Interviewer: How does a small helical protein grip a surface where aromatic rings sit among glycines and polar groups, mostly on loops? That is the problem posed by this site on a TNT domain-containing protein from Nocardia.

The target is: MGSAVPAEPFFPGSSGSGSAAPNEPCRPGTPDIAPETTTFYDADRQYLGPDPLPEQPPVAPLLPGYQRFGALDADAFVAKYRTDEGWWIYPPDDGFEVLNGEPVRYEEVLSPGERLDRFGYAGGAFLAPQGDSFAERALPPQNLNTPSGTPLSNYHQYCVLESFRVDAGPIAAWFEQPGGGTQYKLESSYLPEAGQALSVTWLLDNGYLVEERPTGTDAP

The starting minibinder is: MLTEKQEVILELAKLLFPDNPVVQTSFQRMTIAQFRYNYKEIKEYLEKKGKDIEKTAKEVEEILKKYQ

Folding the sequences together gives this model.
Amino acid sequence: MGSAVPAEPFFPGSSGSGSAAPNEPCRPGTPDIAPETTTFYDADRQYLGPDPLPEQPPVAPLLPGYQRFGALDADAFVAKYRTDEGWWIYPPDDGFEVLNGEPVRYEEVLSPGERLDRFGYAGGAFLAPQGDSFAERALPPQNLNTPSGTPLSNYHQYCVLESFRVDAGPIAAWFEQPGGGTQYKLESSYLPEAGQALSVTWLLDNGYLVEERPTGTDAP
Amino acid sequence: MLTEKQEVILELAKLLFPDNPVVQTSFQRMTIAQFRYNYKEIKEYLEKKGKDIEKTAKEVEEILKKYQ
């Protein structure tokens, strides 16, 4: 009958960077579509992101301290992080920080009411705790562009409806960004019914997540 | 130095978004299985935007069959 309750000095990341309290019910909602990015840092290299950077919530509050190329100029950045074919060069180990030759990643259960976010289409396998700064995510500047038909910077907020397991851990420094935020990586071994199709879209379709409208929009 | 699977994803993205190389790279980290699962929503998005994608959809679906 006993439960093996672990010693719990802290519940890290439950609240913080402007996210809703973890025990509040999910509030399903669809974010407003934002104007497509038409002014770029470099009009000939639009993958280097918008300029000016987004100036409105919910994205603008995540950008203080962001330096597009860190200490590099644009040409050095492109030489370091893009292939000749025009693809981004992503870090090894799914982008988890490596300590002593091993990626720091551990199983974590995401529980109902936890708030997550993502810069990008839902077809991917990565999420973050809602509100981590953009620089902490070590994403390329392209992820700040607003594609046609999407919210600002293709930024989405999600709320957990049903528990599921992920790999969790600190994000490696990459794209000249410090990293150090948390990423959650979807793993098929934790959700075998999804198989290799596992993605944020699958979680939305199958009742694990719901999208929420960002609170900074003040819609009544 | 793309892998065979990455080349398939790029081909699919180019068929669906021929005039937007930035959007094309948004797919680069997807597996083929993830692409197949999300294809319905991509197709609906393009149809909602008024694109006549009947011929493109046939080509995409033929490629996806080869890589099941």

Designer: It has to cover the rings while giving buried polar groups hydrogen-bond partners. Every structure and binding effect here is computed, not measured. Each candidate makes swaps in the best binder so far, the reference, and is compared with it.

Interviewer: Binder L2 and L10 both rest against target W87. Tell me what L2I with L10Y does to affinity.

Designer: Raises it, by prediction, so both swaps enter the reference. The pose shifts: binder I2 has no steady contact, Y10 stays on target W87, and binder K14 and Q24 join it there. Fuller coverage of that ring may help, but neither swap can be credited alone.

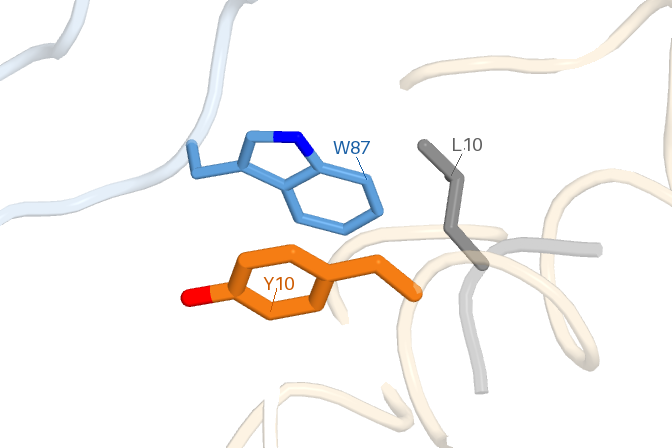
L10Y beside target W87, with the old side chain gray, the new one orange and the target blue. Here and below, any dashes link polar atoms that lie close in one sampled model; the discussion ignores those that don't recur across predictions.

Interviewer: Binder loop residue R29 lies against target Y90 and F126, while binder Y45 now has no stable partner. Is the R29W, Y45E variant predicted to be the better binder?

Designer: No, predicted far worse, with no reliable placement on the target. A rigid indole may not fit where flexible arginine does, though the added negative charge could also matter.

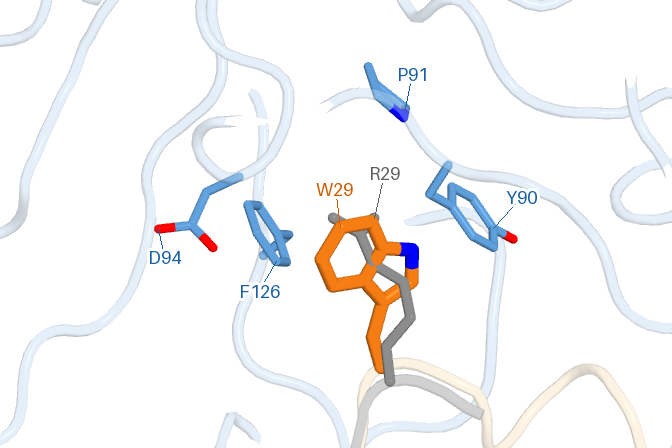
R29W with target Y90, D94 and F126.

Interviewer: Binder Y10 and T25 touch target W87, T25 also hydrogen-bonds to target Q142, and binder F27 has no lasting contact. Could Y10Q, T25S and F27V give a tighter hold?

Designer: No, a far looser predicted hold, and the pose is uncertain. Shrinking three side chains may cost packing at the interface or within the binder.

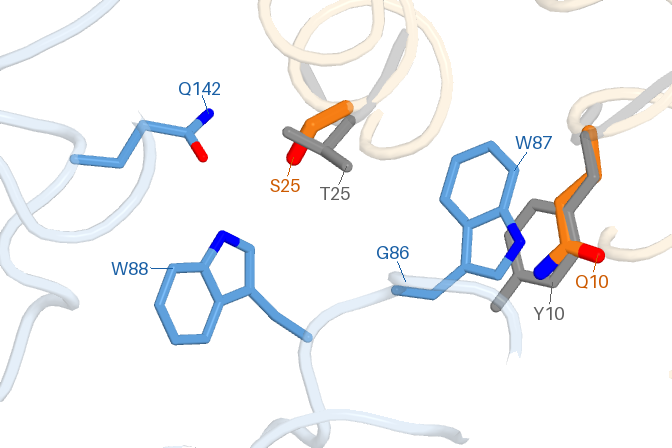
T25S and Y10Q overlaid on the earlier pose, near target W87 and Q142.

Interviewer: In helix 3, binder Q34 touches target A197 and S199 and hydrogen-bonds to the target's L198 backbone. After Q34M, with Y45F away from the contacts, does the binder attach better?

Designer: No, it is expected to attach far less well, with no settled pose. Methionine cannot replace that hydrogen bond, a plausible cause, though Y45F comes along too.

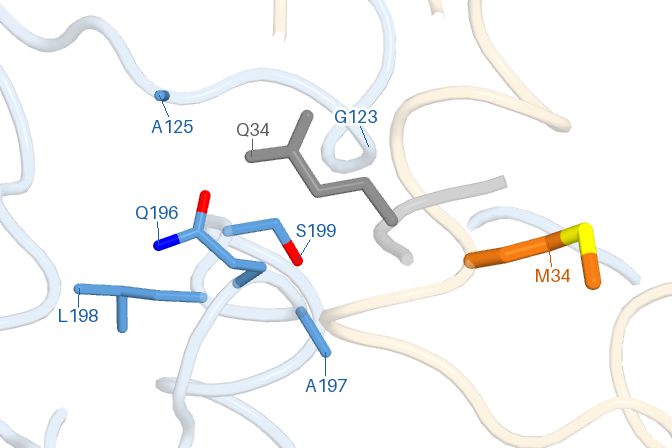
Q34M overlaid on the earlier pose, near target A197, L198 and S199.

Interviewer: Binder Y37 lies across target A197, T201 and W202 and hydrogen-bonds to target D205. Binder N38 bonds to target T201, and binder N20 has no regular partner. What do N20M, Y37N and N38D do to affinity?

Designer: Lower it sharply in the prediction, leaving no trustworthy pose. Losing the ring and adding a carboxylate near the target's acidic D205 could both hurt.

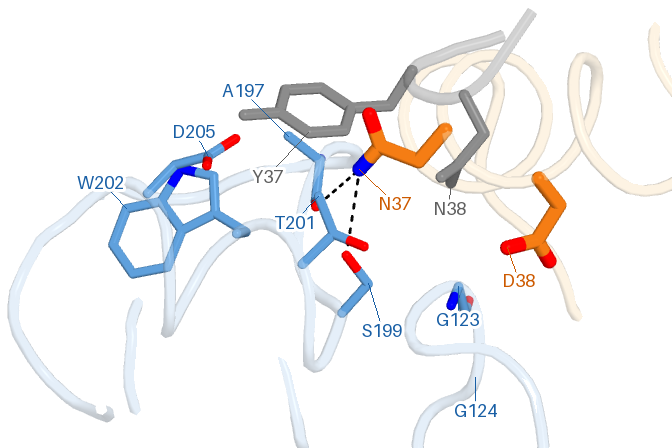
Y37N and N38D with target T201, W202 and D205.

Interviewer: Binder S26 sits against target Y121, and binder Q34 holds its backbone bond. Is the S26A, Q34R variant predicted to bind better?

Designer: No, predicted far worse, and its placement is unresolved. Arginine can donate hydrogen bonds but may be too long here. The lost serine hydroxyl is another suspect.

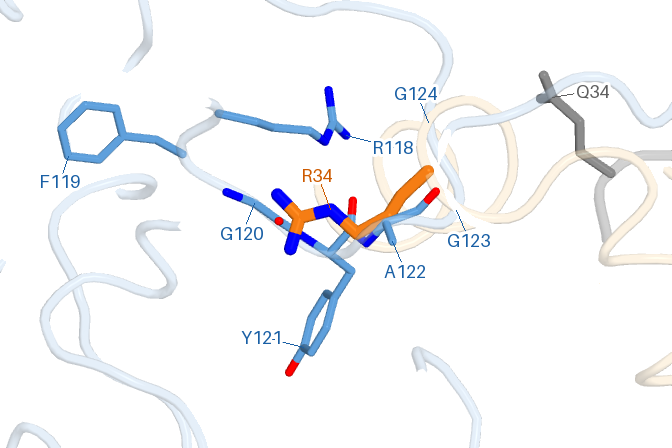
Q34R overlaid on the earlier pose, near target Y121, A122 and G123.

Interviewer: Binder T25 meets target W87 and Q142, and binder M30, in a loop, covers target G123. Could T25I and M30Q, plus Y45V outside the interface, tighten the hold?

Designer: No, the modelled hold is much looser, without a dependable pose. Isoleucine adds bulk and glutamine makes a greasy contact polar, and either might be responsible.

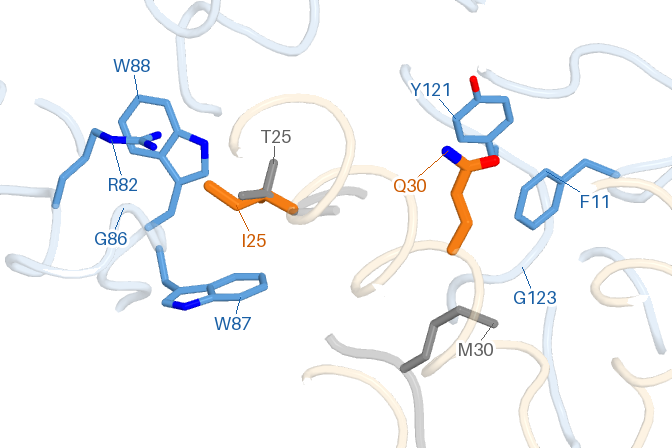
T25I and M30Q overlaid on the earlier pose, near target W87, W88 and G123.

Interviewer: Y10Q, T25S and Q34E alter residues touching target W87, Q142 and L198. Say whether the binder attaches better afterward.

Designer: No, far less well by prediction, and no clear pose emerges. Glutamate lacks glutamine's amide donor, so the backbone bond may fail, although that swap is not isolated.

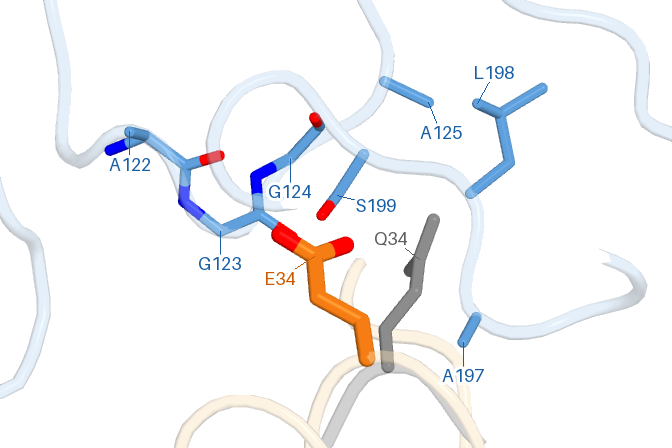
Q34E overlaid on the earlier pose, near target A197, L198 and S199.

Interviewer: Tell me what Y10Q alone, replacing the ring against target W87, does to affinity.

Designer: Lowers the computed affinity. Binder Q10 still touches target W87, but binder K14 and Q24 let go of it. That may outweigh the contacts regained at target T201 and S148, so the loss could reflect those neighbours more than a need for tyrosine.

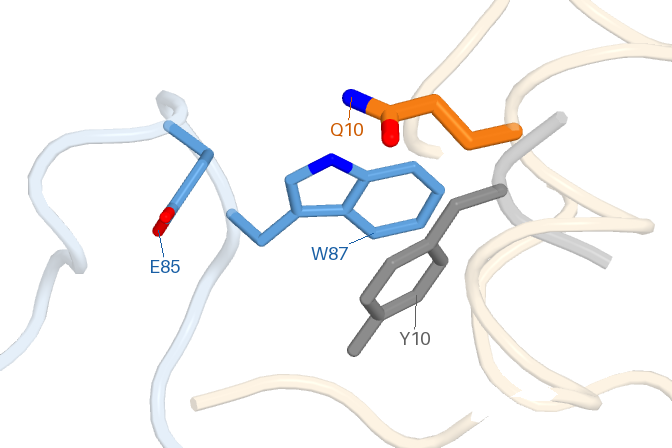
Y10Q with target E85 and W87.

Interviewer: Binder V23, in helix 2, makes no consistent target contact. Is the V23M candidate predicted to be the better binder?

Designer: Yes, predicted better, and it becomes the reference. Binder M23 reaches target Y121. The longer, flexible side chain probably spans a gap that valine cannot, and methionine's sulfur suits aromatic rings.

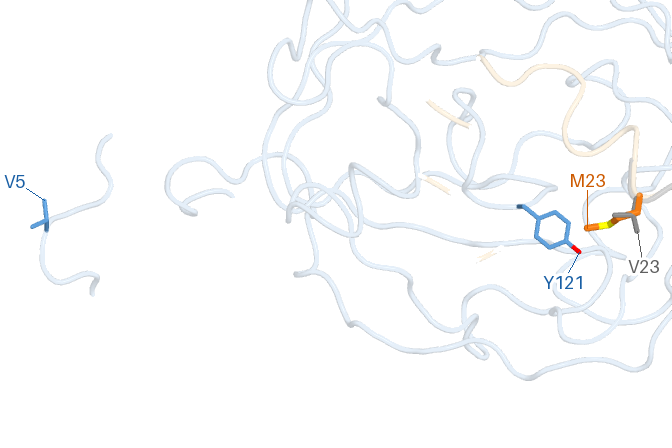
V23M with target V5 and Y121.

Interviewer: Binder Q6, in helix 1, also lacks a steady target partner. Could Q6D give a tighter hold?

Designer: No, a looser predicted hold. Binder D6 stays out of contact and binder N38 gains packing against target T201, so contacts don't explain it. Aspartate's poor helix propensity might.

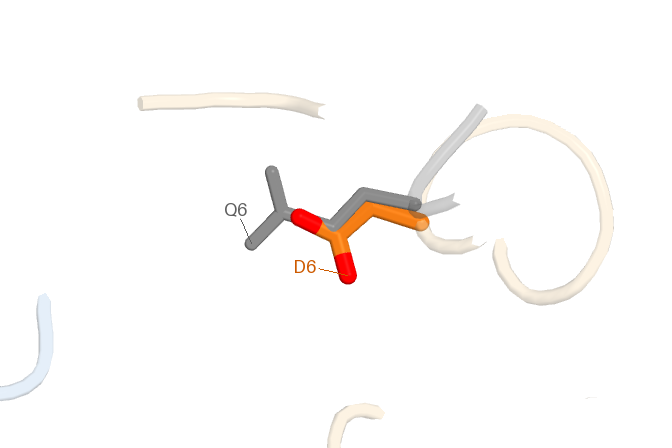
Q6D, with no target residue close enough to be drawn.

Interviewer: Binder Y10 touches target W87, binder M30 touches target G123, and binder E11 has no persistent contact. After Y10Q, E11K and M30L, does it attach better?

Designer: No, it is predicted to attach far less well and cannot be placed reliably. The charge reversal might disturb helix 1, but the cause is unclear.

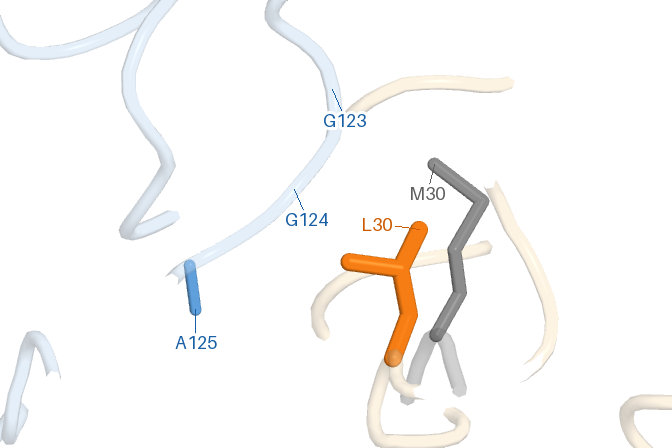
M30L with target G123, G124 and A125.

Interviewer: In the reference carrying M23, binder Y10 still leans on target W87. What does Y10Q alone do to affinity here?

Designer: Leaves it about unchanged in the prediction. Binder Q10 keeps the contact, and this time no neighbouring contacts are lost. Glutamine seems adequate when the rest of the cover on that tryptophan holds.

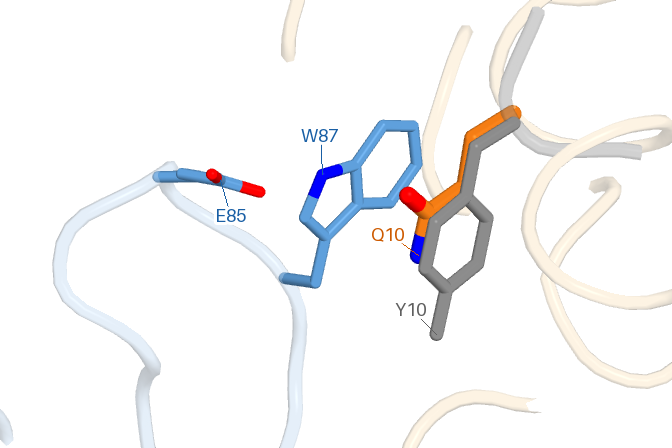
Y10Q beside target E85 and W87.

Interviewer: Binder V22 nestles against target Q46, Y47 and Q142, bonding to the last through its own backbone. Binder Q24 and M30 touch target W87 and G123, respectively. Is the V22T, Q24M, M30S variant predicted to be better?

Designer: No, predicted far worse, with no convincing pose. Hydroxyl-bearing residues at nonpolar contacts may be costly to bury, though Q24M could contribute.

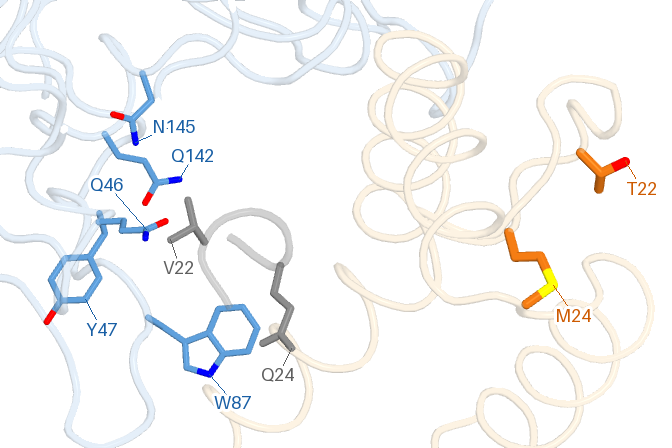
V22T and Q24M overlaid on the earlier pose, near target Q46, Y47, W87 and Q142.

Interviewer: Y10K, V22I and Q34E change the residues on target W87, Y47 and L198, respectively. Could they tighten the hold?

Designer: No, the computed hold is far looser and the pose is in doubt. Every candidate replacing binder Q34 fares this way, which suggests its amide matters, but each carries other swaps.

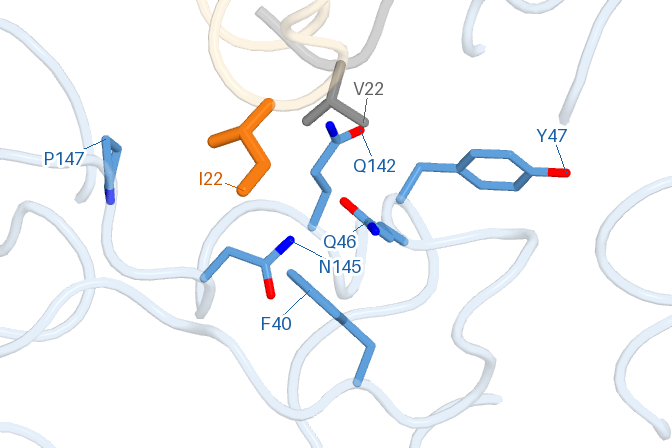
V22I with target Q46, Y47 and Q142.

Interviewer: Binder T25 touches target W87 and W88 and bonds to target Q142. Binder M30 covers target G123, and the binder's terminal Q68 has no steady partner. After T25S, M30L and Q68E, does it attach better?

Designer: Yes, it is predicted to attach better, and all three are kept. Binder S25 only grazes its target neighbours, without the hydrogen bond, while L30 keeps the glycine contact and E68 stays clear. Binder F27 now reaches target Y121, and binder V22 stops packing against target Q142. The new aromatic contact may explain the gain, but no single swap earns the credit. T25S and M30L also occur in much poorer candidates, so their context apparently matters.

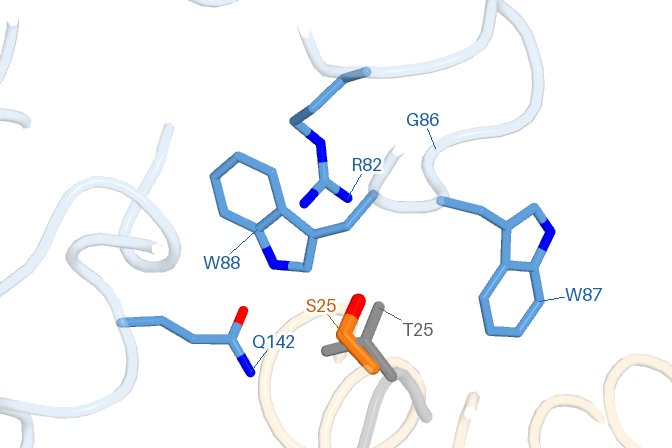
T25S with target R82, G86, W87, W88 and Q142.

Interviewer: Which design is best overall?

Designer: That one, carrying L2I, L10Y, V23M, T25S, M30L and Q68E. It is predicted to bind far better than the start, with a confidently modelled interface.

Its sequence is: MITEKQEVIYELAKLLFPDNPVMQSSFQRLTIAQFRYNYKEIKEYLEKKGKDIEKTAKEVEEILKKYE

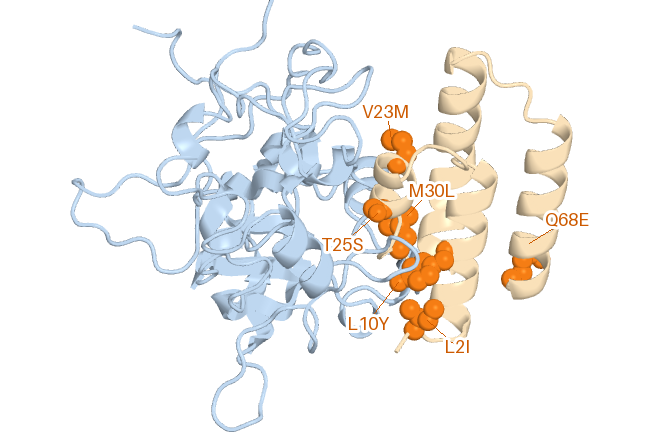
The final complex, target pale blue and binder pale orange, with side chains that differ from the start as orange spheres.

Interviewer: What does this target want from a binder?

Designer: The predictions favor covering its aromatic rings. Binder Y10, K14, Q24 and Q28 surround target W87, and binder R29 lies on target Y90 and F126. Binder M23, S26 and F27 meet target Y121, with methionine at 23 the only gain isolated to one swap. Nonpolar side chains appear to suit binder position 22, against target Y47, and position 30, over target G123.

They also favor keeping the hydrogen bonds: binder Q28 and Q34 to the backbones of target W88 and L198, and binder Y37 and N38 to target D205 and T201. They argue against aspartate at binder position 6. More tentatively, since those swaps come in groups, they disfavor replacing binder R29, Q34 or Y37, or making positions 22 and 30 polar.